# A minibinder against a bacterial tissue inhibitor of metalloproteinase

The surface that the binder covered on this bacterial tissue inhibitor of metalloproteinase was built mostly from loops and short stretches of strand. It combined a hydrophobic loop, exposed backbone beside several cysteines, and a patch of mixed charge. The 90-residue minibinder met it chiefly with its own strands.

Target sequence: MKKILFLFFIFCNLITFSCNCRERDFNEEIKNSNLIFVGKVINLSIIKIDPKNKLEFNVPLYYKKVEFLIEKIYKGKRKCETIIIYTGLGNGDCGFNFIINTSYIVYCDKKNKDFNSNVFDKVRNFYYTSICNRTCLFNSSEEKLLNEKFFN

Starting binder sequence: GETYKRKDKDGNPIEAKAYFDKNNNEYRMGLKFTDLKSGKIYYFFAFYDVNKEAFGHYPADPKKKVSEEKFAELVEIAKELMDKFMKLLQ

The predicted pose of the binder on its target:
Amino acid sequence: MKKILFLFFIFCNLITFSCNCRERDFNEEIKNSNLIFVGKVINLSIIKIDPKNKLEFNVPLYYKKVEFLIEKIYKGKRKCETIIIYTGLGNGDCGFNFIINTSYIVYCDKKNKDFNSNVFDKVRNFYYTSICNRTCLFNSSEEKLLNEKFFN
Amino acid sequence: GETYKRKDKDGNPIEAKAYFDKNNNEYRMGLKFTDLKSGKIYYFFAFYDVNKEAFGHYPADPKKKVSEEKFAELVEIAKELMDKFMKLLQ
């Protein structure tokens, strides 16, 4: 009994390393998202960004840069066949772990650029997703909800 | 922004700097841990996304590590200081 309680205590402490967030309600997620699309991951890379602000001891920030081939857009404008989305690394920073050649339903926030970097275009903001968004593997249940909401 | 100074359980200094990013509705914190025994410095970031109600964190250098026990302690300190900073701005 002590060994079982000890293992359970250790397991609970390991959970404190993970990202903590609440699942979003579908209608609220639709309202708060700036971009909602279905896409296939065609490229993944890690980018290093120097922050404008020295609050964080002037050390770099890291994101995953994810390029999608767009299959369908529910909310937002299609400018190209592909789109670039950013997320965290997935080591406690709420990053979504995308797999190349795999299709996802992606809910994105528009985030403001806090840094000076050549990695982002000249635009002032970028699209971001996380495990705290309703982003998920492509599935017919979520697609049905989106179709009903946007296409009747 | 605010600066916080404290120590870990072993007396090693910790300095944290926090600010609120109003454009992204996000609290951010950089944390500097100094291991007095080895002289090594570890940088750690934390954030609280108000819109997602999400706390997250990451090391400044993914290759530079502390023990898992120390990492857990630093995360808990960051959560504590983040809560303190959020309350100050309310």

All structures were modelled, and each verdict on binding was a prediction computed from the modelled interface, with nothing measured. Each variant was made from the current lead, initially the starting binder, and compared with it. Replacements always refer to the binder.

## 1. p.Phe45Tyr and p.Lys52Arg

Together, p.Phe45Tyr and p.Lys52Arg were predicted to be helpful. In strand 4, Tyr45 still lay against the target's Val59 and Leu61, though it lacked the phenylalanine's contact with Glu56. In the following loop, Lys52 had formed a salt bridge with target Asp109 and touched Cys132. Arg52 preserved these contacts, bridged to Glu29 and reached Asn133, while remaining near the like-charged Arg24.

Arginine's broad guanidinium group can engage neighbouring carboxylates at once, which may explain the gain, but neither replacement was tested alone. Both were carried forward.

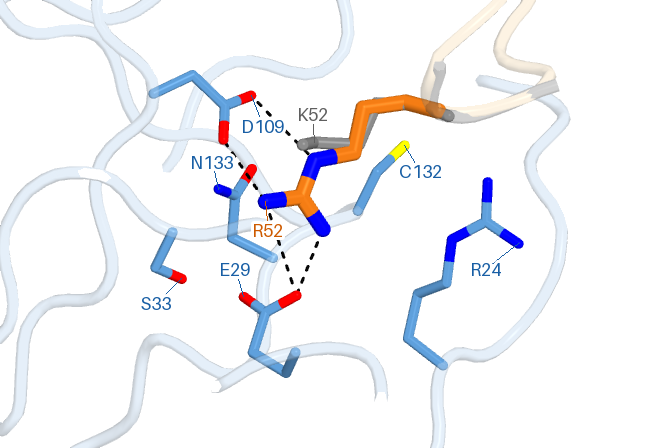
The p.Lys52Arg site, with the old side chain in gray, the new one in orange, and target residues including Arg24, Glu29, Asp109 and Asn133 in blue. Here and below, any dashes link polar atoms that lie close in one sampled model; only those that persist from model to model count as bonds in the text.

## 2. p.Leu31Met and p.Gly56Tyr

The prediction for p.Leu31Met with p.Gly56Tyr was harmless, with no clear gain. Position 31, in strand 3, only grazed target Phe57 with either side chain. In strand 5, where glycine had made little contact, Tyr56 rested on the target's Cys19, Asp93 and Cys94.

Binder His57 gained a backbone hydrogen bond with target Ser18, but binder Asn24 lost its bond to Asn112 and binder Phe47 left Asp93. Gains and losses may have cancelled, and the current lead stood.

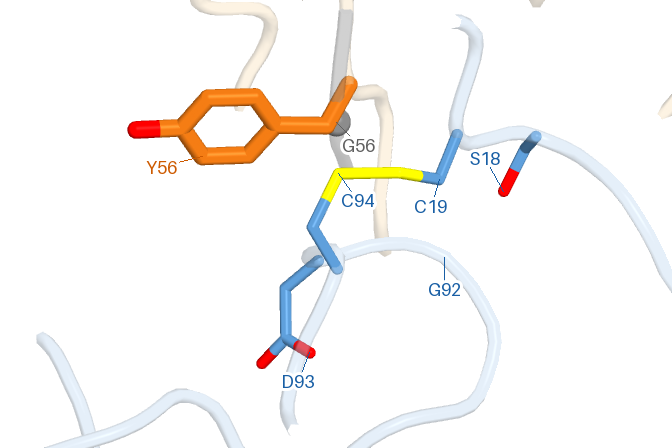
The p.Gly56Tyr site with target Ser18, Cys19, Gly92, Asp93 and Cys94.

## 3. p.Phe55Tyr

On its own, p.Phe55Tyr was predicted to be helpful. Both residues at this strand 5 position made a backbone hydrogen bond with target Asn20, and the added hydroxyl had no evident partner.

The differences lay nearby. Binder His57 exchanged its backbone bond with target Asp93 for one with Ser18, binder Phe47 reached Cys94, and binder Tyr58 gained Asn91 while leaving Leu61. The strand may have settled more favourably, although the contacts did not show why. This variant became the current lead.

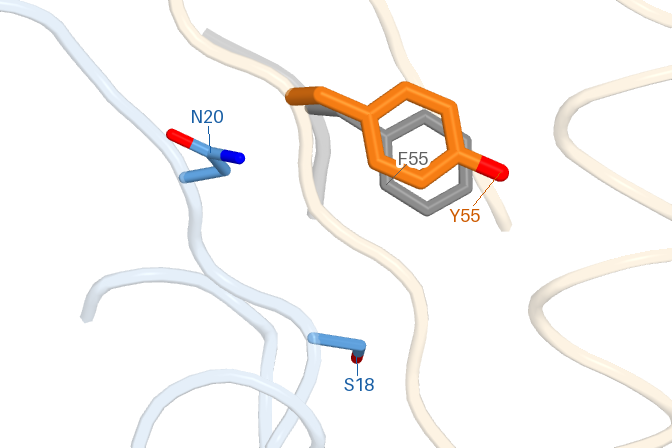
The p.Phe55Tyr site with target Ser18 and Asn20.

## 4. p.Tyr58Phe

Removing a hydroxyl through p.Tyr58Phe was predicted to be harmless. The strand 5 ring stayed against the target's Asn91, Gly92 and Asp93 and also touched Leu61. The ring therefore seemed sufficient for this packing, but the extra hydrophobic contact brought no clear advantage, and Tyr58 was retained.

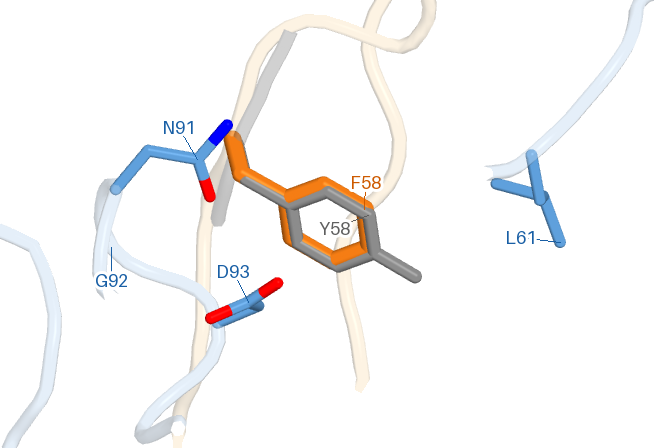
The p.Tyr58Phe site with target Leu61, Asn91, Gly92 and Asp93.

## 5. p.Lys17Tyr and p.Glu53Trp

Combining p.Lys17Tyr with p.Glu53Trp left predicted binding essentially unchanged. In strand 2, Lys17 had lain across target Leu55 and Phe57, whereas Tyr17 met only Leu55. In strand 5, Trp53 kept contact with target Arg22 but gave up the glutamate's salt bridge. Binder Tyr19 also lost touch with target Glu56.

An indole can pack well against arginine and may have offset the lost charge pair. Neither replacement was adopted.

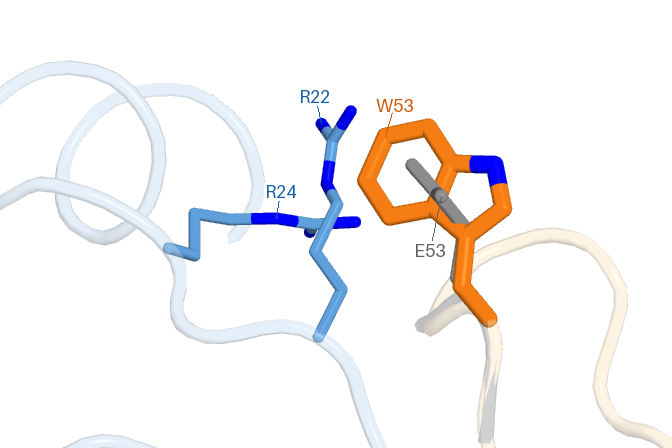
The p.Glu53Trp site with target Arg22 and Arg24.

## 6. p.Gly30Ala

The small replacement p.Gly30Ala was harmless in the prediction. Glycine in strand 3 had scarcely reached the target's Glu56 and Phe57, while alanine's methyl group sat against both. There was evidently room for it, but filling so little space gave no clear benefit, and the current lead was kept.

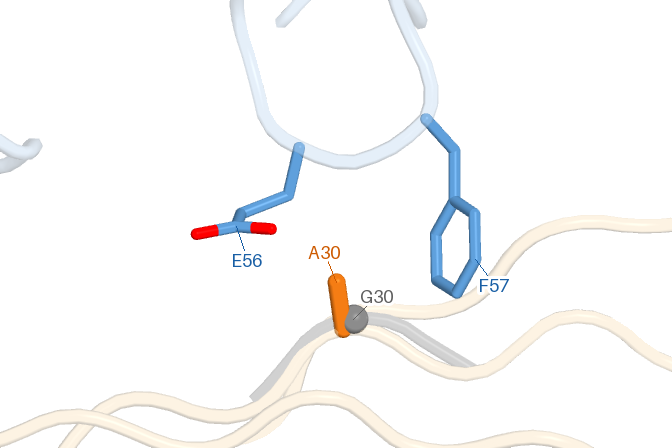
The p.Gly30Ala site with target Glu56 and Phe57.

## 7. p.His57Tyr

No real change in binding was predicted for p.His57Tyr. Like histidine, tyrosine formed backbone-to-backbone hydrogen bonds with target Ser18 and Gly92. An additional hydrogen bond to Ser18 gave way to packing against it. Recognition at this strand 5 position probably depended mainly on the main chain, which both residues supplied. His57 stayed.

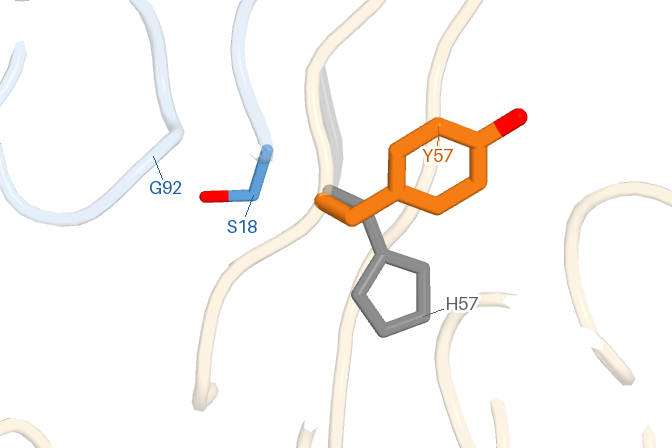
The p.His57Tyr site with target Ser18 and Gly92.

## 8. p.Phe71Tyr

Adding a hydroxyl through p.Phe71Tyr was predicted to be harmful. Phe71, in helix 1, had rested on target Ser18, but tyrosine held no stable contact with the target. Binder His57 traded its backbone bond with Ser18 for one with Asp93, while binder Phe47 and Ala54 lost target Cys94 and Cys132, respectively.

These shifts partly reversed those seen with p.Phe55Tyr. The longer, more polar side chain may have fitted poorly and disturbed the seating of strand 5. It was discarded.

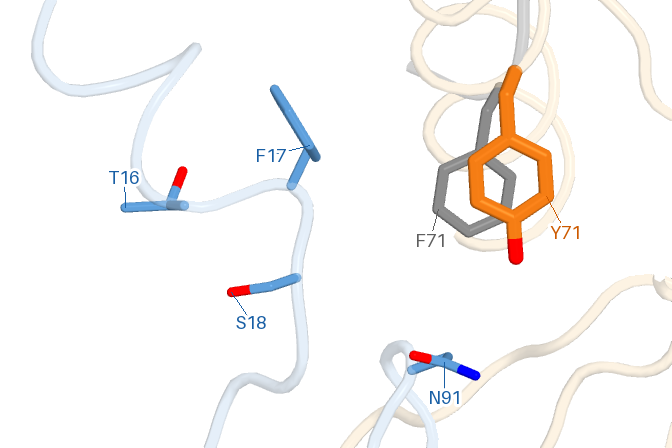
The p.Phe71Tyr site with target Thr16, Phe17, Ser18 and Asn91.

## 9. p.Phe47Gln

For p.Phe47Gln, the predicted effect was harmless. The strand 4 phenylalanine had covered the target's Asp93 and Cys94, whereas glutamine merely brushed Asp93. That packing thus appeared dispensable, at least with a medium-sized polar side chain in its place. With nothing gained, Phe47 remained.

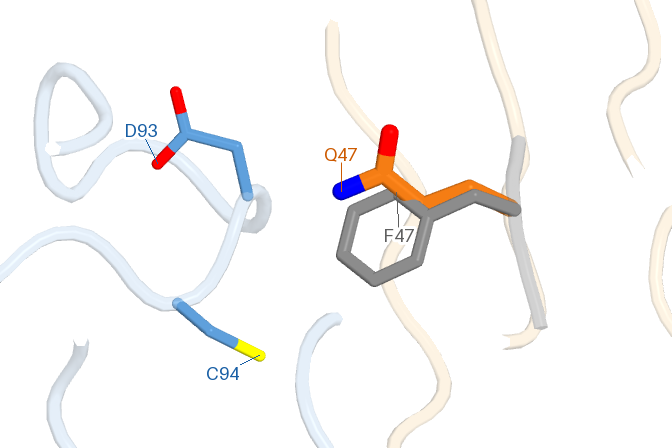
The p.Phe47Gln site with target Asp93 and Cys94.

## 10. p.Gly56His

The replacement p.Gly56His was predicted to be strongly harmful. Where glycine had hardly touched the target, histidine pressed against Asp93 and Cys94 and hydrogen-bonded to the Asp93 backbone. Binder Phe47 lost its contacts with both residues.

Bulk alone was an unconvincing explanation, since tyrosine had been tolerated here, albeit in an earlier lead and alongside another replacement. Phe47's packing had also seemed dispensable. Partial burial of the polar imidazole may have cost more than its hydrogen bond returned, but the contacts did not account for so large a loss. Gly56 was kept.

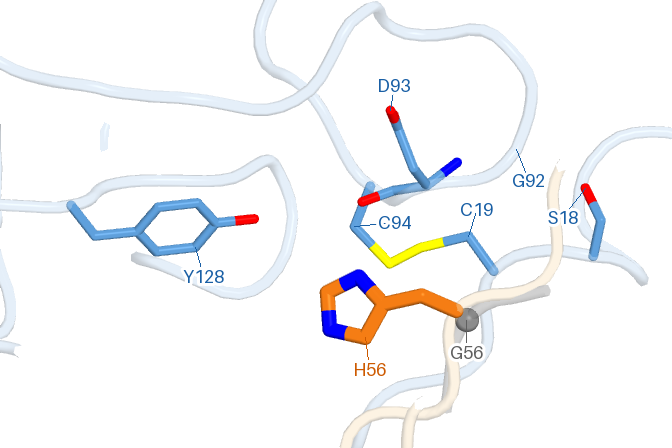
The p.Gly56His site with target Ser18, Cys19, Gly92, Asp93, Cys94 and Tyr128.

## 11. p.Asn24Leu and p.Phe47Gly

A harmful effect was predicted when p.Asn24Leu accompanied p.Phe47Gly. The loop residue Asn24 had touched target Lys111 and Asn112 and hydrogen-bonded to the Asn112 backbone. Leucine, which has no polar side-chain group, lay against Lys111 and Lys113 instead. Gly47 lost steady contact with the target, while binder Asp21 gained a salt bridge with target Lys113.

The missing hydrogen bond could have mattered, as could a strand loosened by glycine, which might explain why glutamine had been tolerated at 47. The effects could not be separated, and both replacements were dropped.

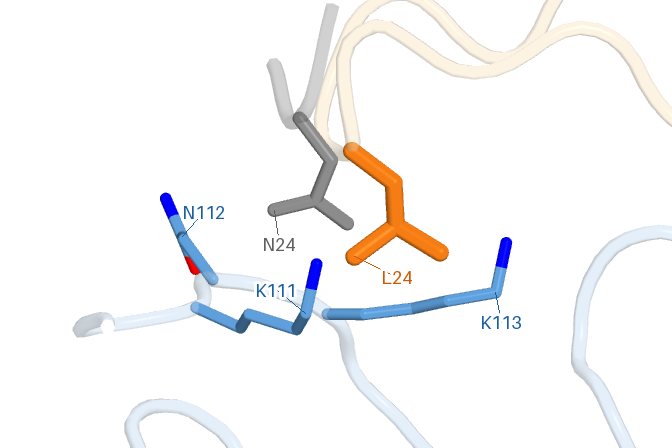
The p.Asn24Leu site with target Lys111, Asn112 and Lys113.

## 12. p.Phe71Met

Methionine, introduced by p.Phe71Met, was predicted to be harmless. It only skimmed target Ser18, where phenylalanine had packed, but no contacts changed elsewhere. Taken with the tyrosine variant, this suggested that the helix position needed a nonpolar side chain that left its neighbours undisturbed more than it needed a ring. The current lead was unchanged.

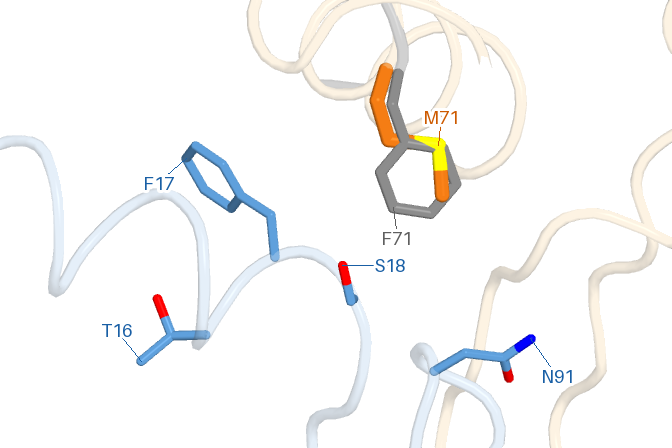
The p.Phe71Met site with target Thr16, Phe17, Ser18 and Asn91.

## 13. p.Asn23Tyr and p.Ala60Asp

The loop replacements p.Asn23Tyr and p.Ala60Asp were jointly predicted to be very harmful. Tyr23 preserved the asparagine's packing and backbone hydrogen bond with target Asn112. Ala60 had sat lightly beside the target's Val59, Pro60 and Tyr62, and Asp60 remained marginally in touch with Pro60 and Tyr62.

Elsewhere, binder Tyr45 lost the hydrogen bond it made to the target's Val59 backbone in the current lead, and binder Tyr19 and Phe47 also lost contacts. New packing on target Leu61 and Phe17 did not compensate. A carboxylate beside a largely nonpolar patch was a plausible cause, though Tyr23 could not be excluded. Neither was retained.

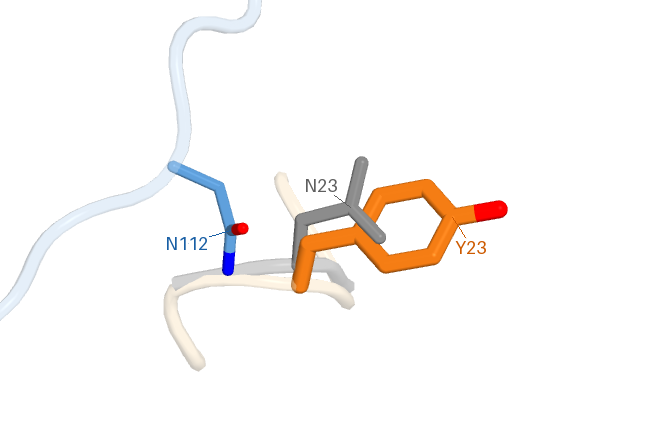
The p.Asn23Tyr site with target Asn112.

## 14. p.Tyr19Leu

Predicted binding held steady with p.Tyr19Leu. The strand 2 tyrosine had lain on target Leu55 and Glu56, while the shorter leucine made only glancing contact with Lys54. Binder Tyr45 picked up Leu55, possibly making up for the missing ring. The replacement was not carried forward.

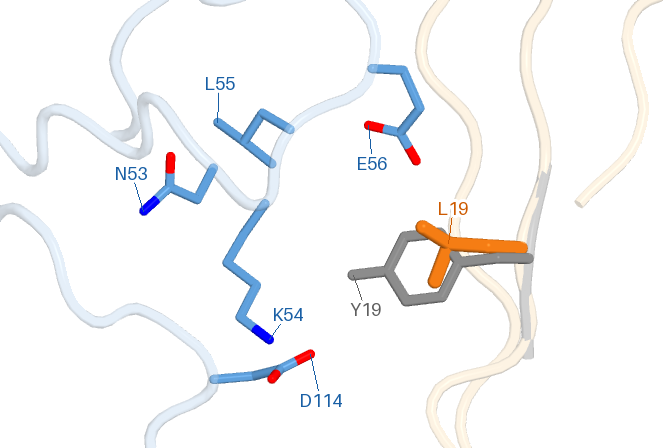
The p.Tyr19Leu site with target Asn53, Lys54, Leu55, Glu56 and Asp114.

## 15. p.Leu31Tyr

The variant carrying p.Leu31Tyr was predicted to be harmless. Tyrosine, like leucine and methionine before it, came only to the fringe of target Phe57. This strand 3 position seemed poorly placed to turn a larger side chain into useful contact, and Leu31 stayed.

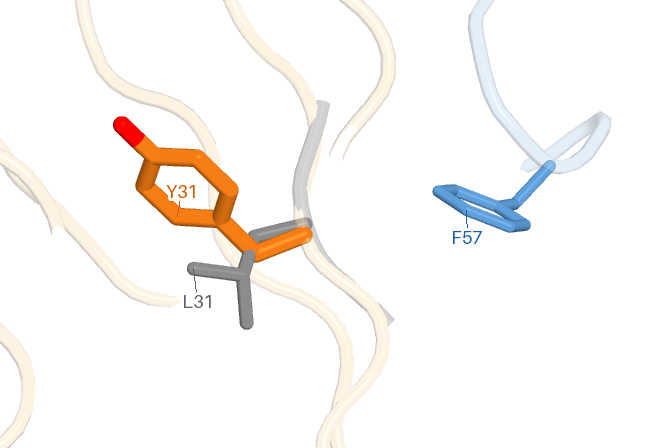
The p.Leu31Tyr site with target Phe57.

## What the predictions favoured at this surface

The best design was variant 3, carrying p.Phe45Tyr, p.Lys52Arg and p.Phe55Tyr. It was predicted to bind far better than the starting binder, with a confidently modelled interface.

Final binder sequence: GETYKRKDKDGNPIEAKAYFDKNNNEYRMGLKFTDLKSGKIYYFYAFYDVNREAYGHYPADPKKKVSEEKFAELVEIAKELMDKFMKLLQ

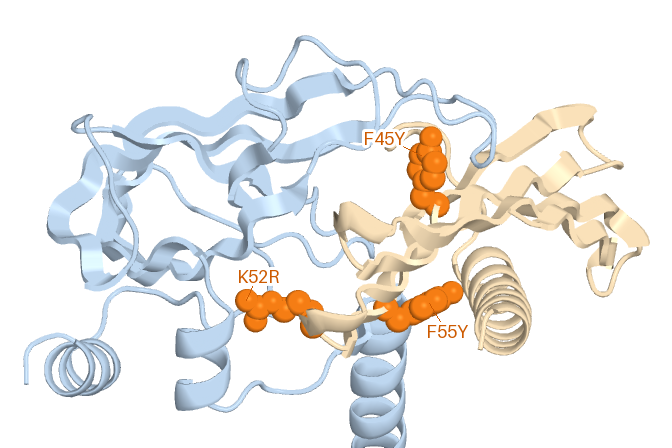
The final complex, with the target in pale blue, the binder in pale orange, and side chains that differ from the start as orange spheres.

The predictions favoured a binder whose strand 5 paired with exposed target backbone, through position 55 to Asn20 and position 57 to Ser18 and Gly92. Tyrosine was preferred to phenylalanine at 55, while histidine or tyrosine served at 57, and either tyrosine or phenylalanine at 58.

Binder Tyr43 and Tyr45 together covered the target's hydrophobic Phe57, Val59 and Leu61. Basic binder residues met its carboxylates, with Arg28 at Glu56 and Arg52 at Glu29 and Asp109, while binder Asp49 paired with target Lys111. Of these positions, only 45 and 52 were varied, and Tyr45 and Arg52 were favoured as a pair.

Positions 19, 30 and 31 tolerated the changes tried without benefit, as did glutamine at 47. The predictions supported a nonpolar residue at 71 and argued against tyrosine there, and strongly against histidine in place of Gly56. They also disfavoured Leu24 combined with Gly47 and, strongly, Tyr23 combined with Asp60, making a hydrogen-bonding residue at 24 and a small, uncharged one at 60 the cautious choices.